# A nanobody against an HPt domain protein from Ruegeria profundi

The target is an HPt domain-containing protein from Ruegeria profundi. Its site is almost entirely helical, with hydrophobic side chains set among polar and charged ones.

Target sequence: MADLPLDADIFDTLQDTMGEGFVEDLVNTFLEEAPGLIKEMKAAMVVGDADKFRRGAHSLKSNANVFGATDLAKQARQLELGGLNSDNGPQIEALEDRYAEASAALIEWRDG

Starting nanobody (VHH): QVQLVESGGGLVQAGGSLRLSCAASGATSSLQIMTWFRQAPGKEREFVAAVNLRTGDTTYLPSVKGRFTISRDNAKNTVYLQMSSLKPEDTAVYYCGGIAVTRGGFFEFLFYWGQGTQVTVSS

Backbone model:
């Protein structure tokens, strides 16, 4: 099965509840704010703030699930559960890759 | 943390009017969008109308545009759906929904919805 950046059932349900125009508003807000969550997690790594790291991961997981970005949510969940550790560098790079995939899909939906 | 309560549903003759209310309580300052959606038995959920609480911008399902009006009273934390020229096809449970965006910590979307109110339009 090809990995889809967005779960269609989740994303369609969002549109059926909110209307397409307001889903676009949510997408724009996510694209605008989500990089800040990743930035906060990186800053937390530098200073050793485990709570802030987990909170950023939690928020990113929760927000990704809104749109059905399940691979991004899974990566964020792993970071939330694992917390600060020696593997965080590669884990954050993987998170950024999953964010890039999700954001591209959301942009394609919005603009296409 | 936000509670939404719908009211104003009932039985009405085709061509008639009803006004639905959705009262929000709790941590309402974070609400940014309020929406109405509906579901008839055996049918999928259907978006009806929404309003951006910051801008006042509204959007409507095409089949109700011109017949339904969403409006708000921010002082009462209440959103209304004025329904006119009602048709039997409008028969459904109408649900109020709300979307909040948290600001006091990390950015997060929060979704709330109420219990629904029945609207029945008879011929």
């Amino acid at each position: 099965m090809a990995d889809l950046p967005l779960d269609a059932d989740i994303f369609d349900t969002l549109q059926d509840t909110m209307g397409e125009g307001f889903v676009e508003d949510l997408v724009n807000t996510f694209l605008e704010e989500a990089p800040g969550l990743i930035k906060e997690m990186k800053a937390a790594m530098v200073v050793g703030d485990a709570d802030k790291f987990r909170r950023g991961a939690h928020s990113l997981k929760s927000n990704a699930n809104v749109f059905g970005a399940t691979d991004l949510a899974k990566q964020a969940r792993q970071l939330e559960l694992g917390g600060l550790n020696s593997d965080n560098g590669p884990q954050i790079e993987a998170l950024e890759d999953r964010y890039a995939e999700a954001s591209a899909a959301l942009i394609e939906w919005r603009d296409g | 943390q936000v509670q939404l309560v719908e009211s104003g549903g009932g039985l009405v003759q085709a061509g008639g009017s009803l006004r639905l209310s959705c009262a929000a309580s709790g941590a309402t300052s974070s609400l940014q969008i309020m929406t109405w959606f509906r579901q008839a038995p055996g049918k999928e959920r259907e978006f009806v109308a929404a309003v951006n609480l910051r801008t006042g911008d509204t959007t409507y399902l095409p089949s109700v545009k011109g017949r339904f009006t969403i409006s708000r009273d921010n002082a009462k934390n209440t959103v209304y759906l004025q329904m006119s020229s009602l048709k039997p096809e409008d028969t459904a449970v109408y649900y109020c929904g709300g979307i909040a965006v948290t600001r006091g910590g990390f950015f997060e979307f929060l979704f709330y919805w109420g219990q629904g109110t029945q609207v029945t339009v008879s011929s």

Structures and changes in binding are all predicted here, and none is measured. Numbering runs sequentially along each chain and follows no antibody scheme.

At the start, the binder's CDR3 lays F106, F107, F109 and F111 across the helices, while CDR1, CDR2 and the framework meet the target from D16 to F22. Each step modifies the best design so far and is compared with it.

## The CDR3 face

Step 1. The N52L/F107W variant is predicted to be far less able to bind the target. In CDR2, L52 rests on the target's F22, which the asparagine only grazed. In CDR3, W107 keeps most of phenylalanine's contacts but loses the target's T29, and the binder's F109 comes off the target's F30. The larger ring may crowd its neighbour, though either change could be responsible.

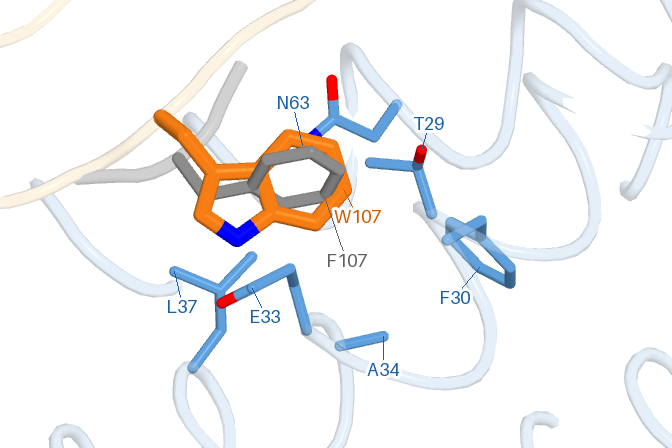
F107W beside the target's T29, F30, E33, L37 and N63, with the old side chain gray, the new one orange and target residues blue. Dashes in these pictures mark polar contacts in a single prediction; the text follows the consensus of the predictions, so the two can differ.

Step 2. For E108D/F109E, computed binding is much lower, and no reliable pose emerges. The binder's E108 had hydrogen-bonded to the target's S62, and F109 had nestled among its L26, T29, F30, N63, V66 and F67. A charge probably suits that largely hydrophobic pocket poorly, and aspartate may fall short of the serine.

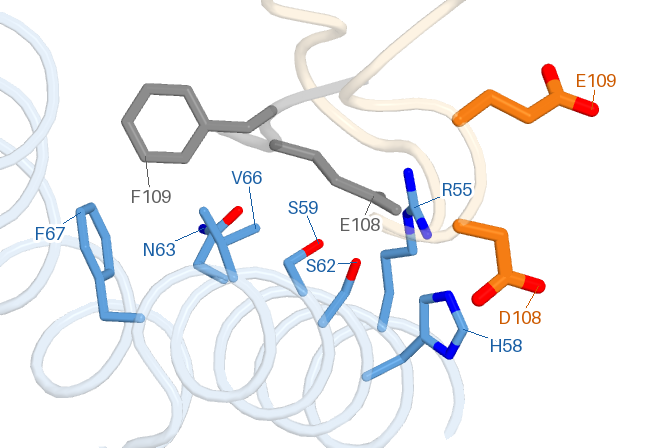
E108D/F109E laid onto the earlier pose, near the target's S59, S62, N63, V66 and F67.

Step 3. Modeling T35S/F106P suggests severely impaired binding. In CDR1, T35 had touched the target's M18 and hydrogen-bonded to its T17 backbone, whereas serine holds neither. P106 keeps only R55 of the target's K52, R55 and G56. The backbone hydrogen bond from framework F47 to the target's D16 also goes, so both ends of the interface seem to loosen.

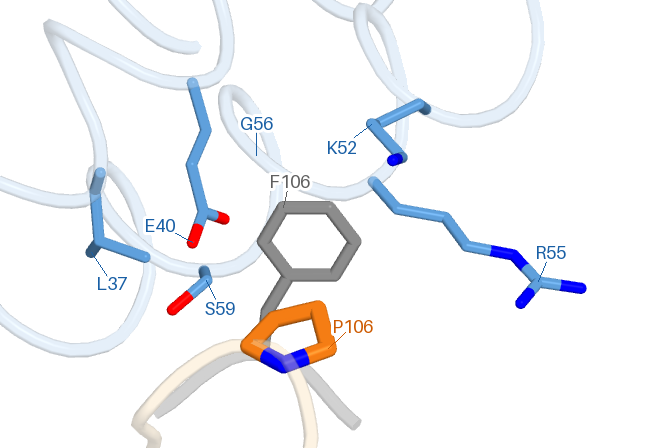
F106P near the target's K52, R55, G56 and S59.

Step 4. Predicted binding after F106I/F109Y is worse than that of the best design so far. I106 trades the target's K52 and G56 for S59. Y109 hydrogen-bonds to the target backbone at L26 and F30, but gives up packing on T29 and F30 and the backbone bond to N63. The binder's E108 also loses its bond to S62. Accommodating the hydroxyl may cost more than it returns.

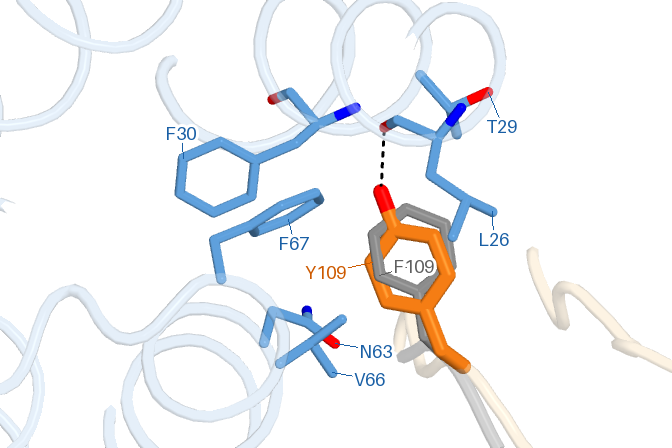
F109Y among the target's L26, T29, F30, N63, V66 and F67.

Step 5. With F109H, the predicted outcome is a large loss of affinity. The binder no longer settles into a dependable pose. This change stands alone, so it shows how much rests on position 109. Histidine is aromatic but smaller and more polar than phenylalanine, and is presumably a poor partner for the target's L26, F30, V66 and F67.

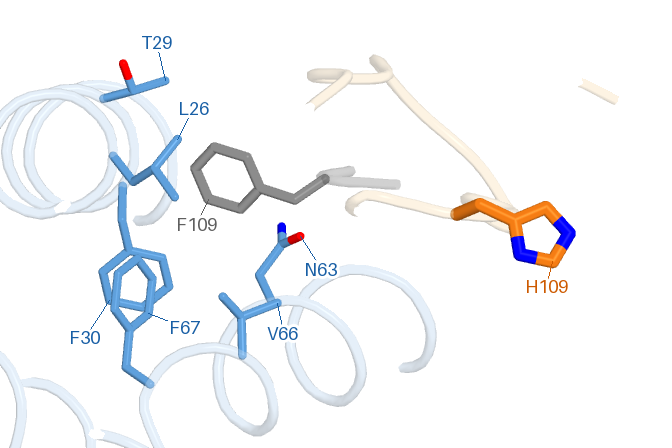
F109H laid onto the earlier pose, among the target's L26, F30, V66 and F67.

Step 6. The complex bearing F109N/F111Y is likely much looser. Again the pose is uncertain. The binder's F111 had lain against the target's L14, M18, L26 and V66, so polar groups are introduced at both hydrophobic patches. Given step 5, asparagine might be enough to explain the loss, leaving tyrosine's effect unknown.

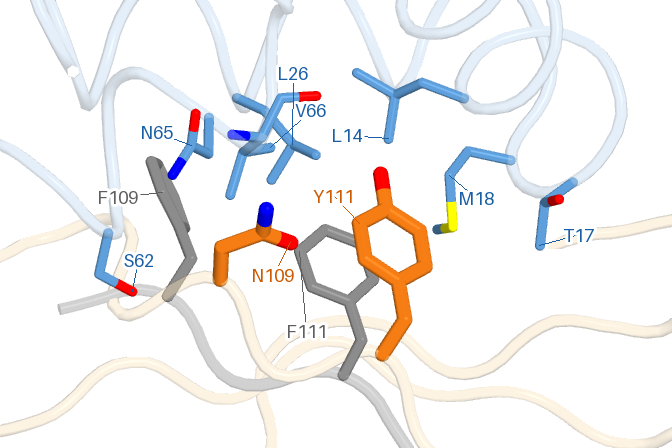
F109N/F111Y laid onto the earlier pose, near the target's L14, M18, L26 and V66.

Step 7. The T59Y/F107V variant is expected to be less able to bind. In CDR2, Y59 loses threonine's contact with the target's F22. V107 retains the target's E33 and the backbone bond to N63, but no longer reaches T29, F30 or L37. The binder's E108 leaves S62, and F109 loses its own bond to N63. Valine may be too small to brace the loop. The starting design remains the best so far.

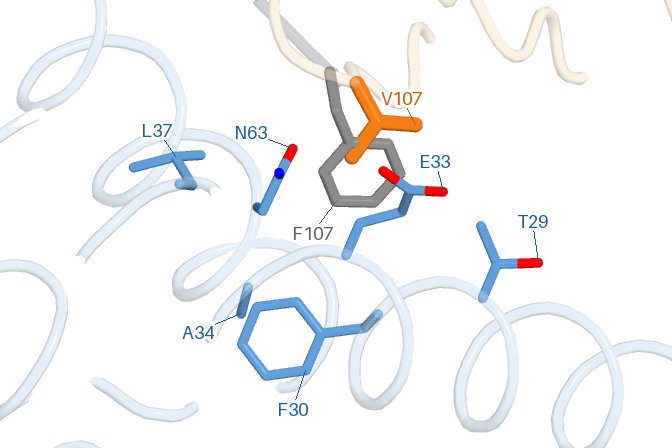
F107V near the target's T29, F30, E33, L37 and N63.

## CDR1, CDR2 and nearby CDR3 positions

Step 8. For Q32Y, computed binding is higher. In CDR1, glutamine had no lasting contact with the target, while tyrosine lies against its L26 and hydrogen-bonds to its T29. Framework F47 also gains packing on the target's D16. The ring seems to extend the hydrophobic cover that CDR3 already gives L26. Q32Y is carried forward.

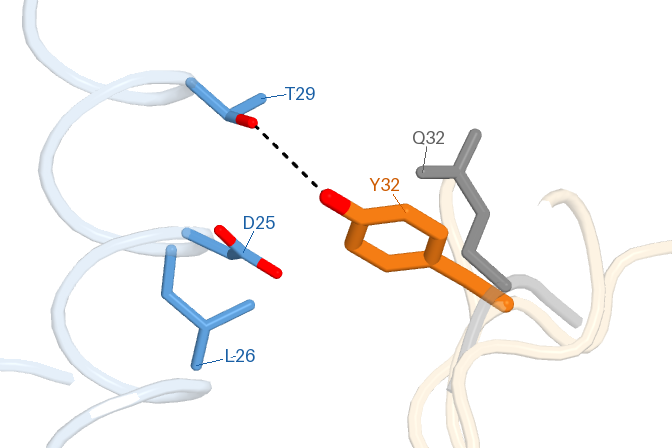
Q32Y beside the target's D25, L26 and T29.

Step 9. In the model, I33L/E108W greatly impairs binding. No trustworthy pose is found. The binder's I33 had sat against the target's M18 and F22, where leucine's different branching may fit less well. Tryptophan replaces E108, the partner of the target's S62, with a bulky ring that cannot accept the same hydrogen bond. Their effects cannot be separated.

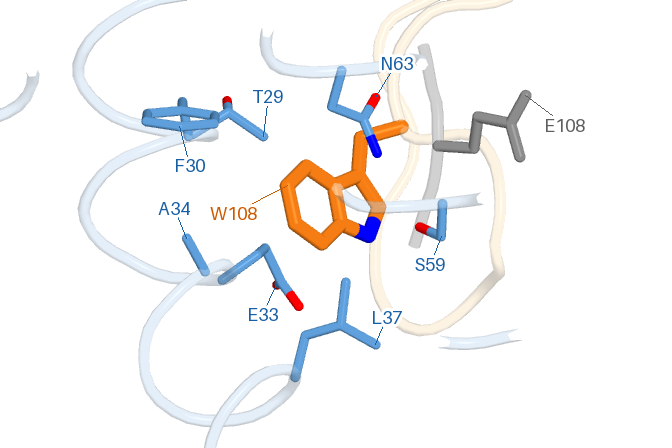
E108W laid onto the earlier pose, near the target's E33, L37, S59 and N63.

Step 10. Predicted binding after R54K/I99V is better than that of the best design so far. Neither arginine nor lysine at CDR2 position 54 holds a contact, and V99 in CDR3 touches the target's M18 just as isoleucine did. The binder's T35 picks up M18, while F47 loses the target's T17. These small shifts do not clearly explain the gain. Both changes are carried forward.

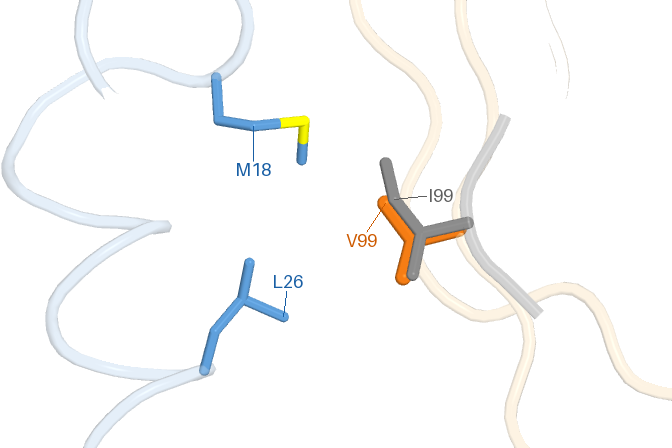
I99V near the target's M18 and L26.

Step 11. With N52Y, the predicted outcome is a loss of affinity. Tyrosine keeps asparagine's contact with the target's F22 and adds packing and a hydrogen bond at D25. Farther off, however, the binder's T35 loses its bond to the target's T17 backbone, and framework W113 leaves T17 as R45 moves against it. The larger side chain may shift the binder enough to outweigh its local gains.

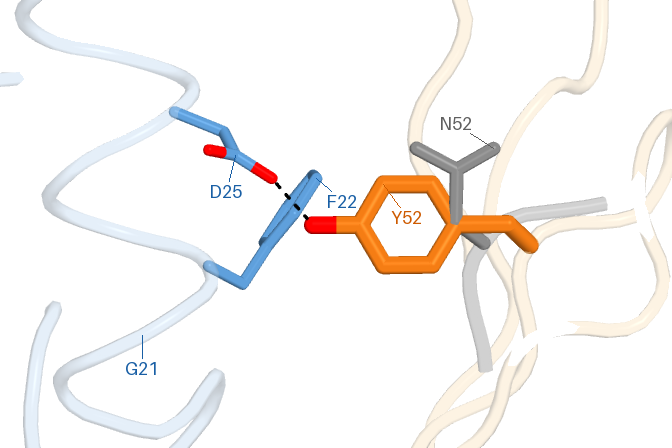
N52Y beside the target's G21, F22 and D25.

Step 12. The complex bearing Y32W/T59K is likely tighter. In the best design so far, Y32 only brushes the target's L26 and T29, and T59 only brushes its F22. Now W32 rests on D25 and L26, and K59 lies along G21 and F22. A broader ring and a longer aliphatic chain plausibly close gaps along this helix, though neither is tested alone. Both are carried forward.

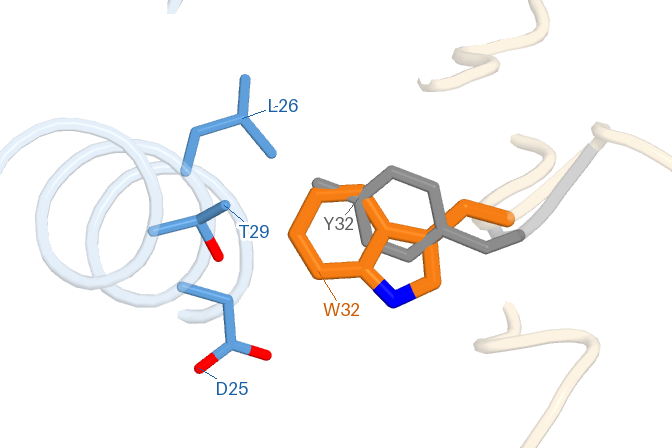
Y32W beside the target's D25, L26 and T29.

## CDR3 and the rim of the site

Step 13. The R103N/E108N variant is predicted to be less able to bind. CDR3 position 103 makes no persistent contact before or after. E108 at this point hydrogen-bonds to the target's S59 and S62, but N108 reaches only S59. The binder's F106 also loses the target's L37. Glutamate's length and charge probably help it span both serines.

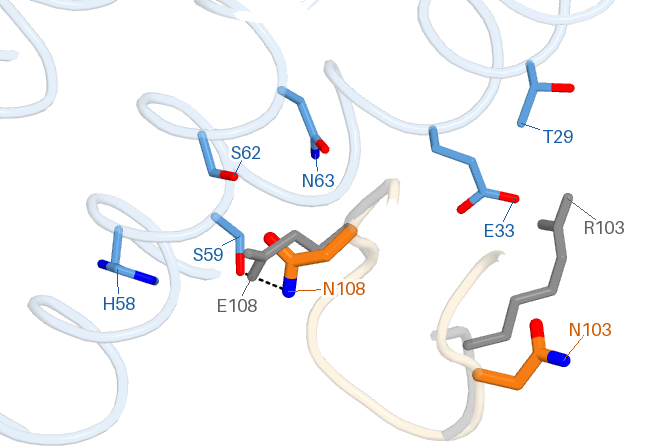
R103N/E108N near the target's E33, S59, S62 and N63.

Step 14. For W32F/D57S, computed binding is much lower. F32 keeps the target's L26 but loses D25. In CDR2, S57 settles against the target's F22, which aspartate hardly reached, and the binder's N52 gains a hydrogen bond to D25. The smaller ring or the lost charge may matter, but the contacts do not account for so large a drop.

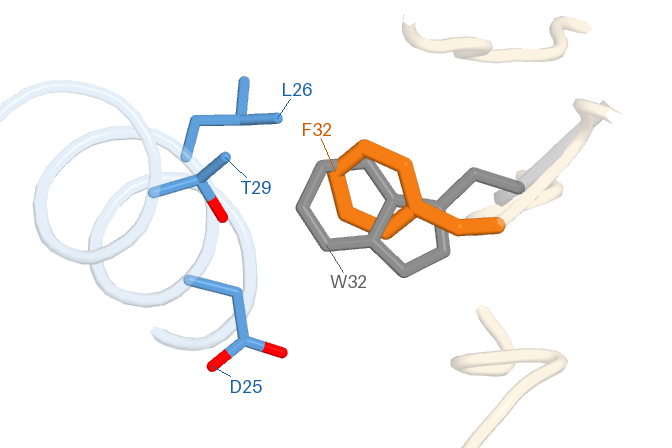
W32F beside the target's D25, L26 and T29.

Step 15. Modeling K59R/F109V points to strongly impaired binding. R59 meets the target's G21 and F22 as lysine did. V109 keeps the target's L26 and V66 and the backbone bond to N63, but loses T29, F30 and F67. The binder's F107 gains F30 and L37, apparently without compensating. An underfilled pocket is the likelier cause, suggesting that position 109 needs size as well as hydrophobicity.

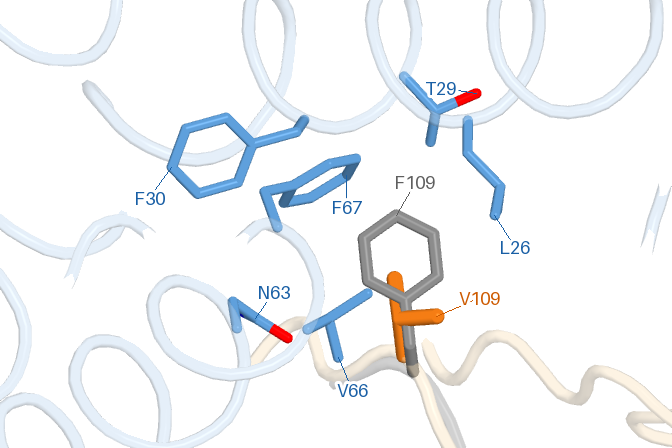
F109V among the target's L26, T29, F30, N63, V66 and F67.

Step 16. Predicted binding after F106L/F109S is far worse than that of the best design so far. The variant has no well-defined pose. Leucine replaces a ring that spanned the target's L37, K52, R55 and G56, and serine offers little to fill the pocket at 109. The latter could suffice, so this says little about leucine.

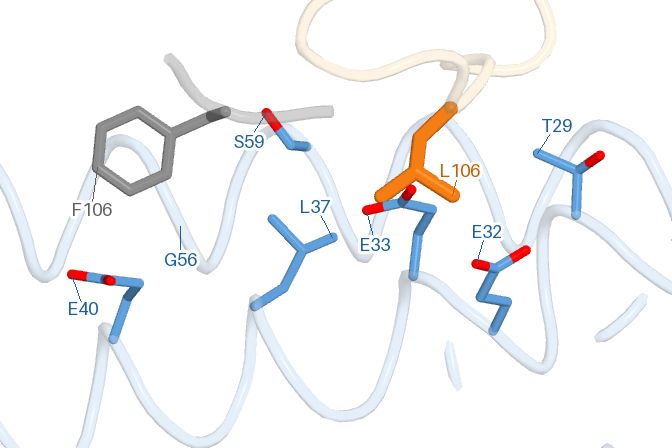
F106L laid onto the earlier pose, near the target's L37, E40, G56 and S59.

Step 17. With R103K/F111A, the predicted outcome is a large loss of affinity. K103 forms a salt bridge with the target's E33 that arginine did not, but A111 gives up the target's L14, M18, L26 and V66. The binder's E108 and F109 also lose their bond to S59 and packing on N63, respectively. A peripheral salt bridge seems unable to repay an emptied hydrophobic patch.

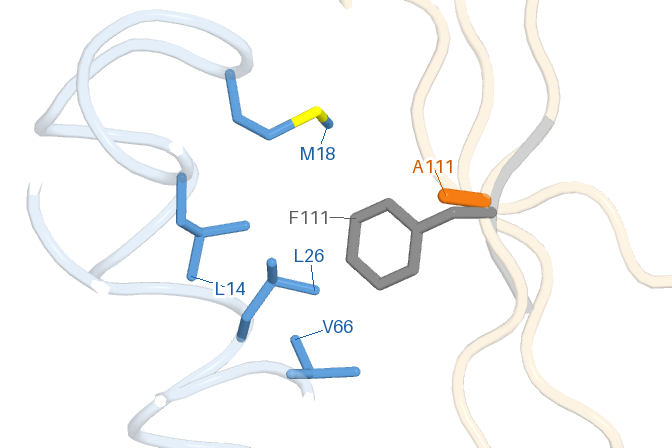
F111A near the target's L14, M18, L26 and V66.

## What this target wants

The best design overall comes from step 12 and carries Q32W/R54K/T59K/I99V. It is predicted to bind far better than the start, with a confidently modeled interface.

Final nanobody: QVQLVESGGGLVQAGGSLRLSCAASGATSSLWIMTWFRQAPGKEREFVAAVNLKTGDTKYLPSVKGRFTISRDNAKNTVYLQMSSLKPEDTAVYYCGGVAVTRGGFFEFLFYWGQGTQVTVSS

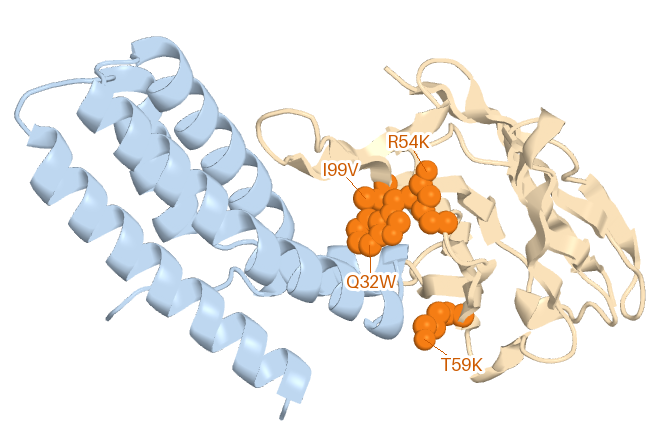
The final complex, with the target pale blue, the binder pale orange and side chains that differ from the start as orange spheres.

The predictions favor keeping the binder's CDR3 phenylalanines. The evidence is clearest for F109, which fills the pocket lined by the target's L26, F30, V66 and F67: every replacement, whether polar, charged, smaller or hydroxylated, comes with weaker predicted binding. F111 covers the target's L14 and M18, F107 its T29 and E33, and F106 its L37, K52, R55 and G56. Glutamate suits binder position 108, facing the target's S59 and S62. Support for these other positions comes only from paired changes.

Around that core, the predictions favor tryptophan or tyrosine at binder position 32, over the target's L26, and lysine at 59, along its G21 and F22. They also favor branched I33, T35 and V99 against the target's M18, with the hydrogen bonds from T35 and F47 to the target backbone intact. The things to avoid are polarity or lost bulk in the hydrophobic core, a large ring at 52, and new polar contacts gained at the expense of existing packing or backbone bonds.